Scientist: Which surface of the target does this 74-residue minibinder cover? The target is single-stranded DNA-binding protein from Desulfonatronum thioautotrophicum.

Target sequence: MAGSLNKAIIIGRLGTTPELKHTAQGTPVTNFNMATDESYTDKSGNKVEQTEWHRIVVWQRQAENVCKFLQKGSLALVEGKLQTRKWQDQQGQDRYTTEIVAQNVTFMDSKQDSERLRQGQGGDGQPVYPEDKQQGSEMPLGDDPPF

Starting binder: SPPLSDAERARKLQELLRRLLELAARLGKRLSEEEARREYRRFIEEFARENGLDLSEQQIEGLVRIMLRYRRQQ

Backbone model:
């Protein structure tokens, strides 16, 4: 019995359109970044604008579904677990990236917003996303889904 | 009443999830899984009605599924 809990649940918007990829072993996988709005009002009454970016990894059939139905700007609910991966950058330096390995992705746009996104996005009510300045990255794909 | 804006919808969904987690703490494990499913669904539908939140069946089912998985992992 482990006696611990590892769970992440976020609602946010995709910063990129997911592309379906396959590992060397042929396992379907996709990753994408999601933004959550963490803005707050400080003790002096000033609005502090803050966005957190989360790296989402989706495996197997769910990866195929996500790539089929979600795109940049889509609103989604992701439930999964945190996993930190070690990788080396192009200069040989160790890097650590924390990802949410999705166990469930639920598409949360309204019917009307889903139609607009599919039709090339009318744009009127579309939220403005801050750019992910942390550089989307050349992080390699993971080896296999955790079971 | 007018539909929620994109930003209002996102905020209402965030609030709904927060309240569902609070409900999970109150229900604990006393209920069967089927009873918990009914309680989560009832809460989601009532919250949606009270807040003008238009949810599809698939969206309701997704929320319930997450709550049941969370319950199992406790």
């Amino acid at each position: 019995m482990a006696g611990s809990l590892n769970k992440a649940i976020i609602i946010g918007r995709l910063g990129t359109t997911p592309e379906l990829k396959h590992t060397a072993q042929g396992t379907p996988v996709t990753n994408f970044n999601m933004a959550t709005d963490e803005s707050y009002t400080d003790k002096s009454g000033n609005k502090v604008e803050q966005t957190e970016w989360h790296r989402i990894v989706v495996w197997q059939r769910q990866a195929e579904n996500v790539c089929k139905f979600l795109q940049k700007g889509s609103l989604a609910l992701v439930e999964g677990k945190l996993q930190t991966r070690k990788w080396q950058d192009q200069q040989g330096q160790d890097r650590y990236t924390t990802e949410i390995v999705a166990q469930n992705v639920t598409f949360m746009d309204s019917k009307q917003d889903s139609e607009r996104l599919r039709q090339g996005q009318g744009g009127d009510g579309q939220p403005v996303y801050p750019e992910d300045k942390q550089q989307g990255s050349e992080m390699p794909l993971g080896d296999d889904p955790p079971f | 009443s007018p539909p929620l804006s994109d930003a209002e919808r996102a905020r209402k969904l965030q609030e709904l999830l927060r309240r569902l987690l609070e409900l999970a703490a109150r229900l604990g494990k006393r209920l069967s899984e089927e009873e918990a499913r009914r309680e989560y669904r009832r809460f989601i539908e009532e919250f949606a009605r009270e807040n003008g939140l238009d949810l599809s069946e698939q969206q309701i089912e997704g929320l319930v599924r997450i709550m049941l998985r969370y319950r199992r992992q406790q």

Colleague: Binder helices 1 and 3 lie across strands bearing the target's hydrophobic I9, L75 and L77 and polar E79, Q103 and N104, and reach loops around K7 and M108. All structures and outcomes here are computed predictions, not measurements.

Scientist: Binder R69 forms a salt bridge with target E79 and touches Q103, Y70 grazes target L5 and K7, and Q73 touches L5 and hydrogen-bonds to K7. Would R69Q, Y70D and Q73T together help or hurt?

Colleague: Neither, really, by prediction, so the starting design stays. Q69 hydrogen-bonds to target N104, D70 has no steady partner, and T73 only brushes L5 and K7. Gains and losses may cancel.

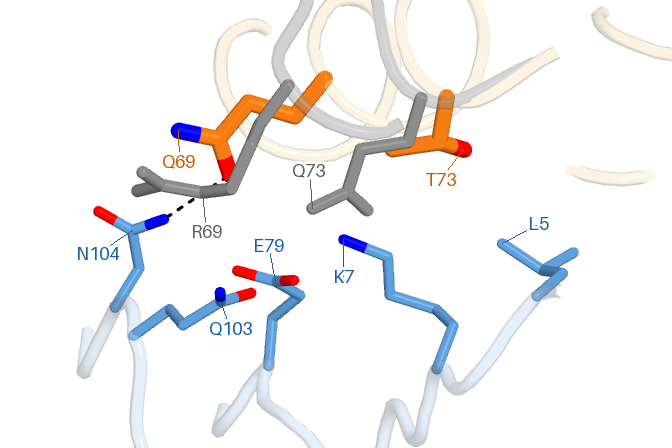
R69Q and Q73T near target L5, K7, E79, Q103 and N104, with old side chains gray, new ones orange and target residues blue. Only one of the repeated predictions is pictured each time, with dashes for its possible hydrogen bonds; the text follows the consensus of the predictions, so the two can differ.

Scientist: Q59, in helix 3, hydrogen-bonds to the target backbone at F107 and D109 and rests against M108. Does Q59H leave binding better or worse?

Colleague: Worse, in the prediction. Histidine keeps the F107 bond and M108 contact but here misses D109. Its ring may fit this backbone less readily than glutamine's flexible amide.

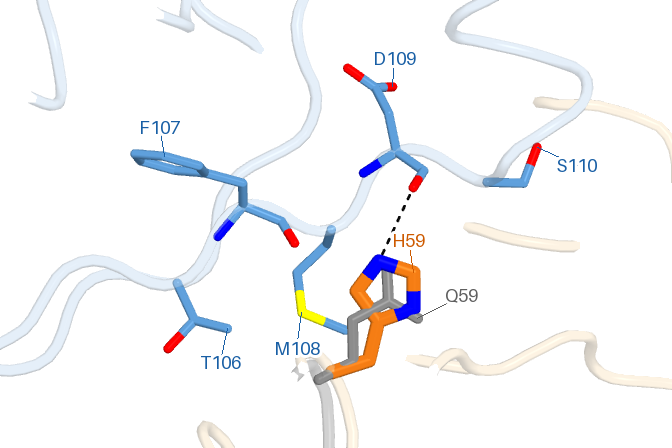
Q59H beside target F107, M108 and D109.

Scientist: Predict how Q59M, replacing that same amide, affects complex formation.

Colleague: It is predicted to be strongly disfavoured. Methionine still touches target M108 but makes neither backbone bond, suggesting that packing alone is insufficient here.

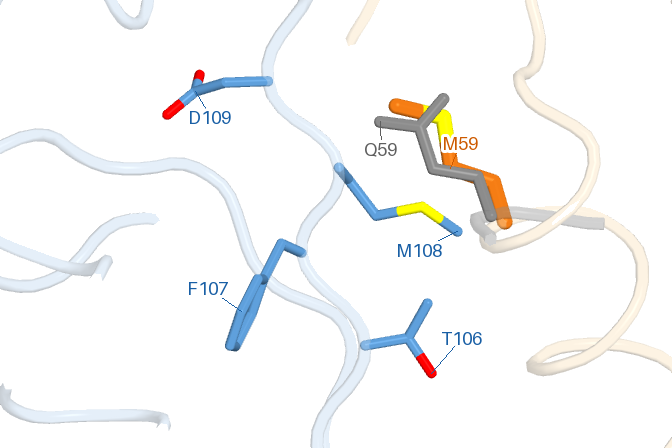
Q59M beside target F107, M108 and D109.

Scientist: R65, in helix 3, just reaches target N104. Does R65N cost any binding?

Colleague: No cost; predicted binding holds, though the substitution isn't kept. Asparagine has no lasting target contact, and the arginine probably contributes little in this design.

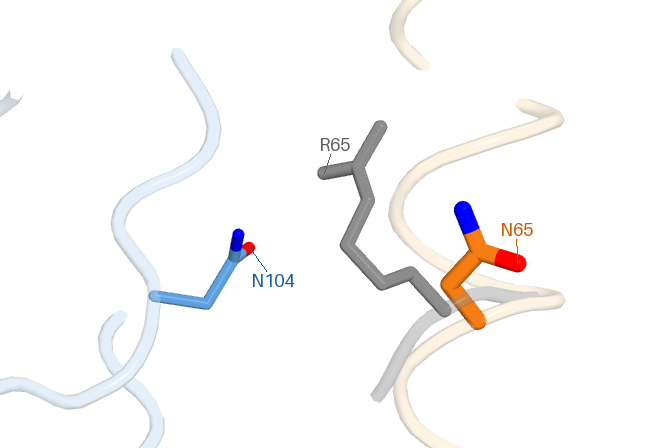
R65N near target N104.

Scientist: Binder R69 pairs with target E79 but sits near the positive K7. If built, would an R69E variant beat the best design so far?

Colleague: Probably not; it is predicted to fall short. Glutamate hardly reaches either residue. Losing the salt bridge and putting an acid near E79 likely outweighs any relief of repulsion from K7.

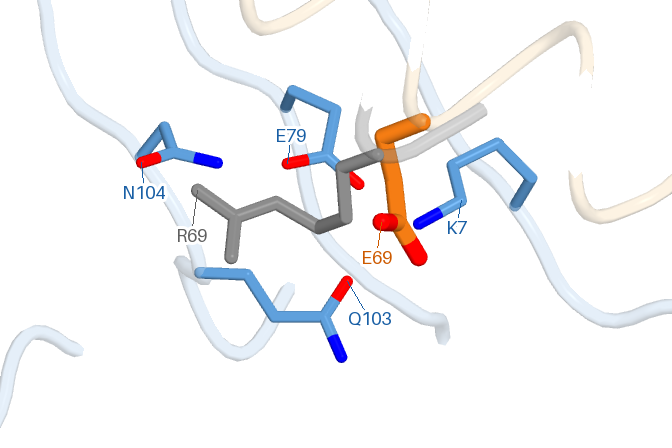
R69E near target K7 and E79.

Scientist: In helix 1, R9 hydrogen-bonds to the backbone of target M108 and leans on S110. Is R9G likely to strengthen binding?

Colleague: No, it is predicted to weaken it greatly. The variant can't be placed reliably, so its contacts are unknown. Glycine removes the side chain and may also loosen the helix.

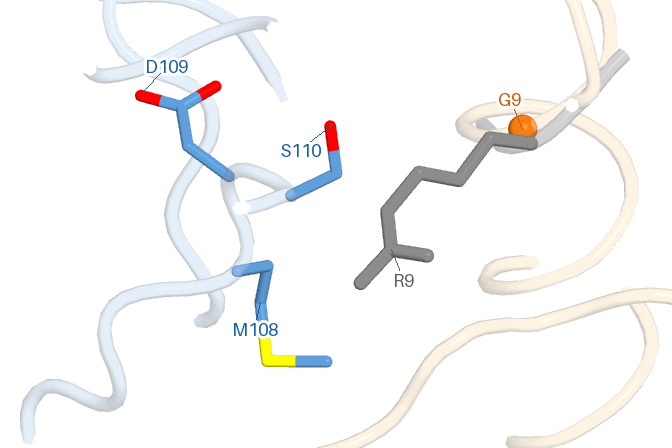
R9G with target M108, D109 and S110.

Scientist: Further along helix 1, L17 sits against target I9. Would L17N help or hurt?

Colleague: Hurt, according to the prediction. Asparagine touches target I11 instead. Both isoleucines are hydrophobic, so a polar amide probably gives up water there for little return.

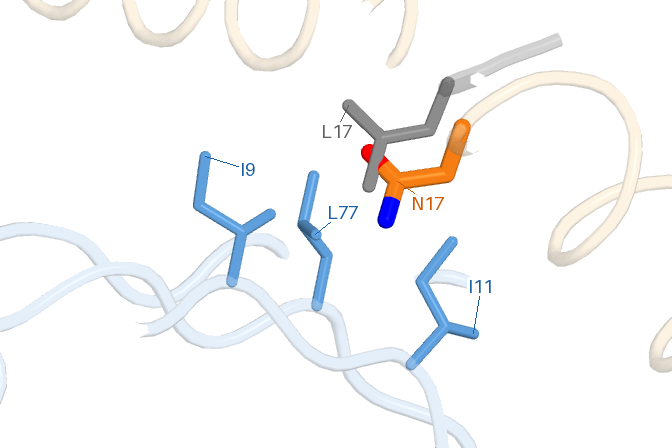
L17N near target I9, I11 and L77.

Scientist: At the end of helix 3, Q73 touches target L5 and hydrogen-bonds to K7. Tell me whether Q73R binds better or worse than the best design so far.

Colleague: Worse, as modelled. Arginine loses the K7 bond and only skims target L5 and Q103, plausibly because the lysine repels its positive charge.

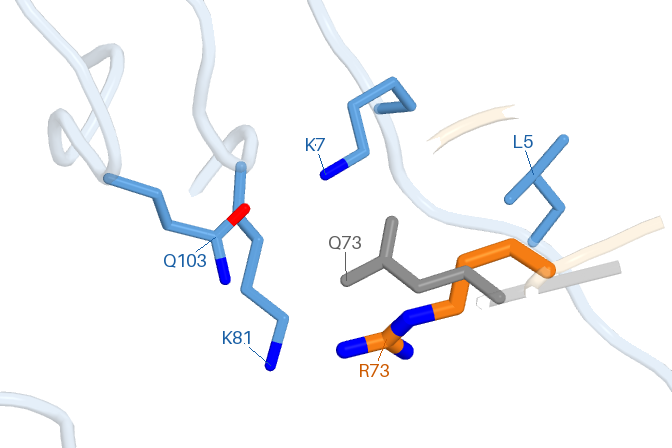
Q73R near target L5, K7, K81 and Q103.

Scientist: I66, in helix 3, lies against target L77, E79 and N104. Predict the effect of I66T on complex formation.

Colleague: It is predicted to be favoured, and this becomes the best design so far. Threonine contacts target I9 and E79 and hydrogen-bonds to N104. Having both a methyl and a hydroxyl probably suits this boundary between hydrophobic and polar surface.

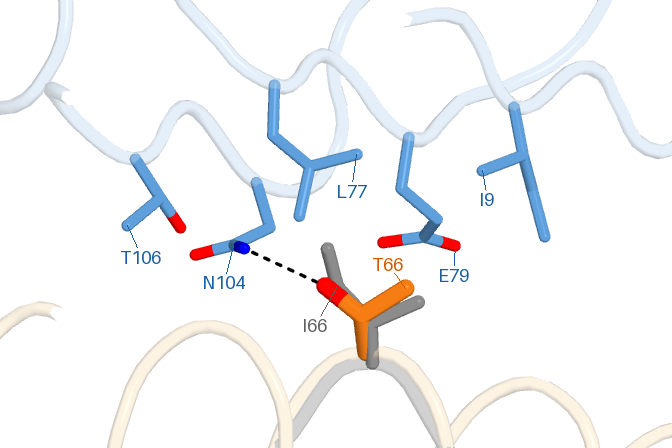
I66T among target I9, L77, E79 and N104.

Scientist: With T66 carried forward, binder R9 still meets the target's M108 backbone and S110. Does R9N cost anything?

Colleague: Yes, a great deal of predicted binding is lost. Asparagine makes only glancing contact with target L75 and M108. Although it can form hydrogen bonds, it seems too short to replace arginine's.

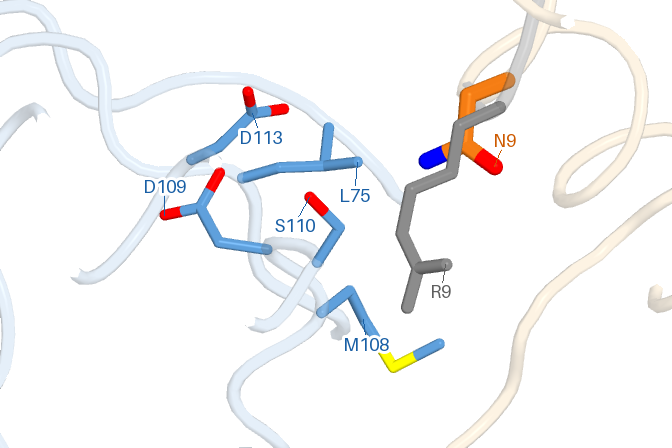
R9N near target L75, M108 and S110.

Scientist: Binder Q73 still hydrogen-bonds to target K7. Assuming a Q73E variant were built, would it beat the best design so far?

Colleague: Most likely, yes, the prediction says, so E73 is kept alongside T66. Glutamate forms a salt bridge with K7 and a hydrogen bond to target Q103. These apparently outweigh having the target's negative E79 nearby.

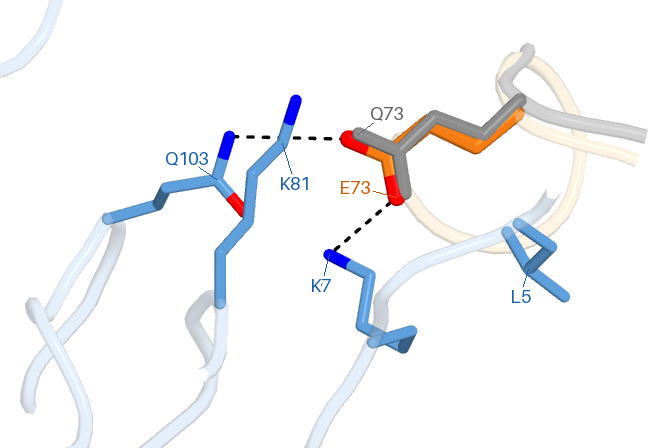
Q73E near target K7, K81 and Q103.

Scientist: A7, in helix 1, has no steady target contact. Is A7E likely to strengthen binding?

Colleague: No, it is expected to be neutral, and this variant isn't adopted. Glutamate merely brushes target G125, in a loop, and finds no charged partner, which may explain the lack of effect.

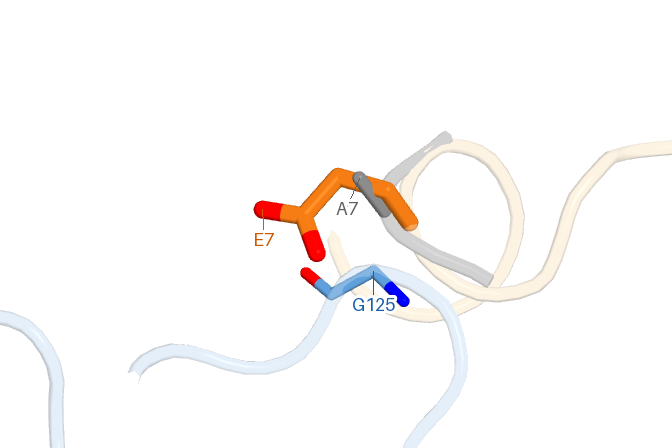
A7E near target G125.

Scientist: Binder R9 bonds to the target's M108 backbone, T66 touches I9 and E79 and bonds to N104, and R69 pairs with E79. Would R9N, T66S and R69N together help or hurt?

Colleague: Hurt badly, by prediction. N9 loses the backbone bond, S66 keeps its N104 bond but leaves I9, and N69 trades the salt bridge for a hydrogen bond. New contacts elsewhere, including binder D6 pairing with target R116, don't appear to compensate. R9N is very damaging alone and could suffice to explain this; the other two can't be judged separately.

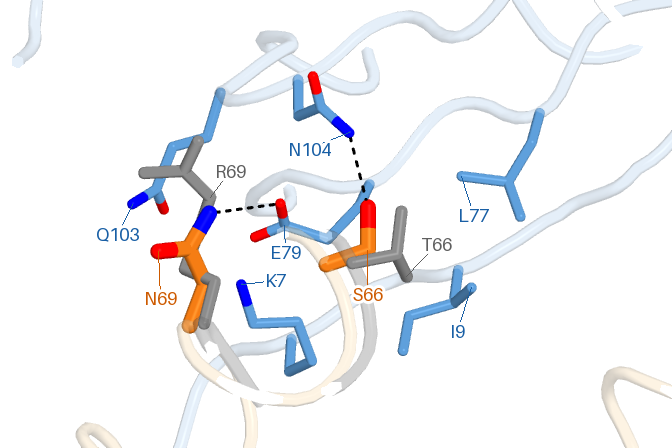
R69N and T66S near target I9, E79, Q103 and N104.

Scientist: D6, in helix 1, sits near the like-charged target D113, while binder Q59 bonds to the F107 and D109 backbone and T66 to N104. Do D6E, Q59H and T66I together leave binding better or worse?

Colleague: Far worse, as computed. E6 stays near D113 but gains a backbone hydrogen bond with target R13 and a salt bridge with R116. H59 keeps both backbone bonds this time, so a missing bond may not be histidine's whole problem. I66 can't hydrogen-bond to N104, and binder L63 loses contact with target M108. H59 and I66 each fare worse in single comparisons, making them plausible causes, while the effect of D6E remains unknown.

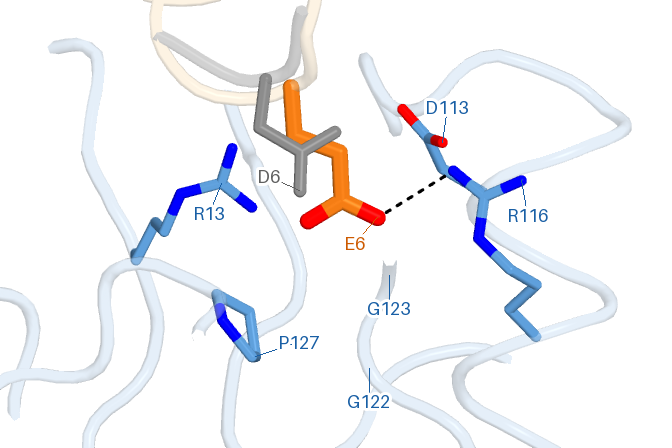
D6E near target R13, D113 and R116.

Scientist: Binder A10 rests on target L75, Q58 in helix 3 grazes T106, and E73 engages K7 and Q103. Predict how A10S, Q58F and E73D together affect complex formation.

Colleague: It is predicted to be disfavoured. S10 still touches L75, and F58 scarcely reaches T106. D73 keeps the K7 salt bridge but loses the Q103 bond. The shorter acid or a hydroxyl against leucine could be responsible, but neither is isolated.

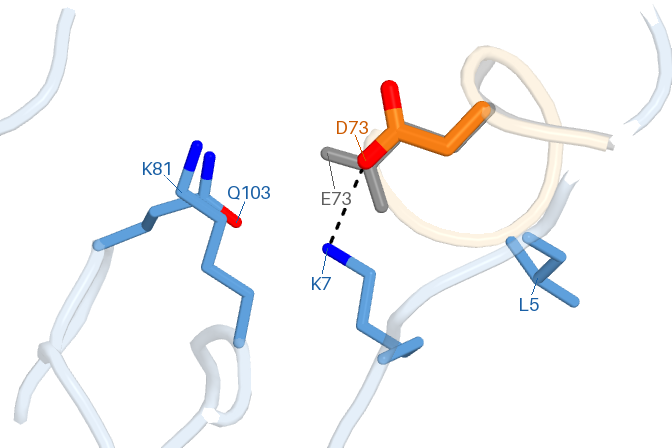
E73D near target K7, K81 and Q103.

Scientist: In helix 1, D6 lies near target D113, A7 has no steady partner, and Q14 just reaches target I11. Do D6P, A7E and Q14N together cost any binding?

Colleague: No, they gain predicted binding, and all three are kept. P6 rests against D113 and makes a backbone hydrogen bond with target R13, N14 settles against I11, and E7 skims target R13 and P127. Proline removes a likely charge repulsion and is often tolerated at the start of a helix. A7E alone looks neutral, but no single substitution can take the credit.

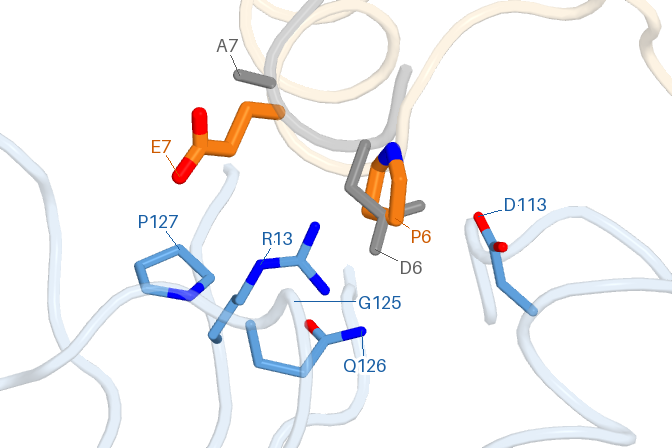
D6P and A7E near target R13, D113 and P127.

Scientist: Which design is best overall?

Colleague: The one carrying D6P, A7E, Q14N, I66T and Q73E. It is predicted to bind far better than the starting design, with a confidently modelled interface.

Final binder: SPPLSPEERARKLNELLRRLLELAARLGKRLSEEEARREYRRFIEEFARENGLDLSEQQIEGLVRTMLRYRREQ

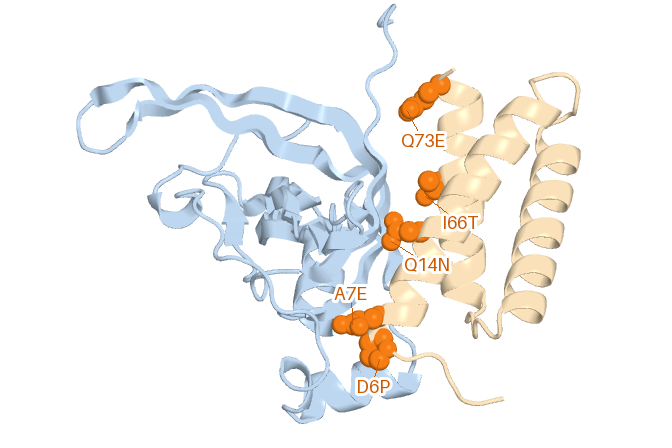
The final complex, with the target pale blue, the binder pale orange and side chains that differ from the start as orange spheres.

Scientist: So what does this target want from a binder?

Colleague: The predictions favour side chains that hydrogen-bond to the target backbone from F107 to D109: a long arginine at binder position 9 and glutamine at 59. They also favour hydrophobic cover, with binder L17 on target I9 and I11. Binder A10, L13 and L63 extend that cover to target L75 and M108, though none is varied alone.

Along helix 3, they favour threonine at 66, where target I9 meets E79 and N104, arginine at 69 opposite E79, and glutamate at 73, which pairs with target K7 and K81 in the final model. Binder P6, E7 and N14 are favoured as a group, while positions 7 and 65 look tolerant.

The predictions argue against shortening binder R9, putting histidine or methionine at 59, a polar amide at 17, an acid at 69, or a positive charge at 73.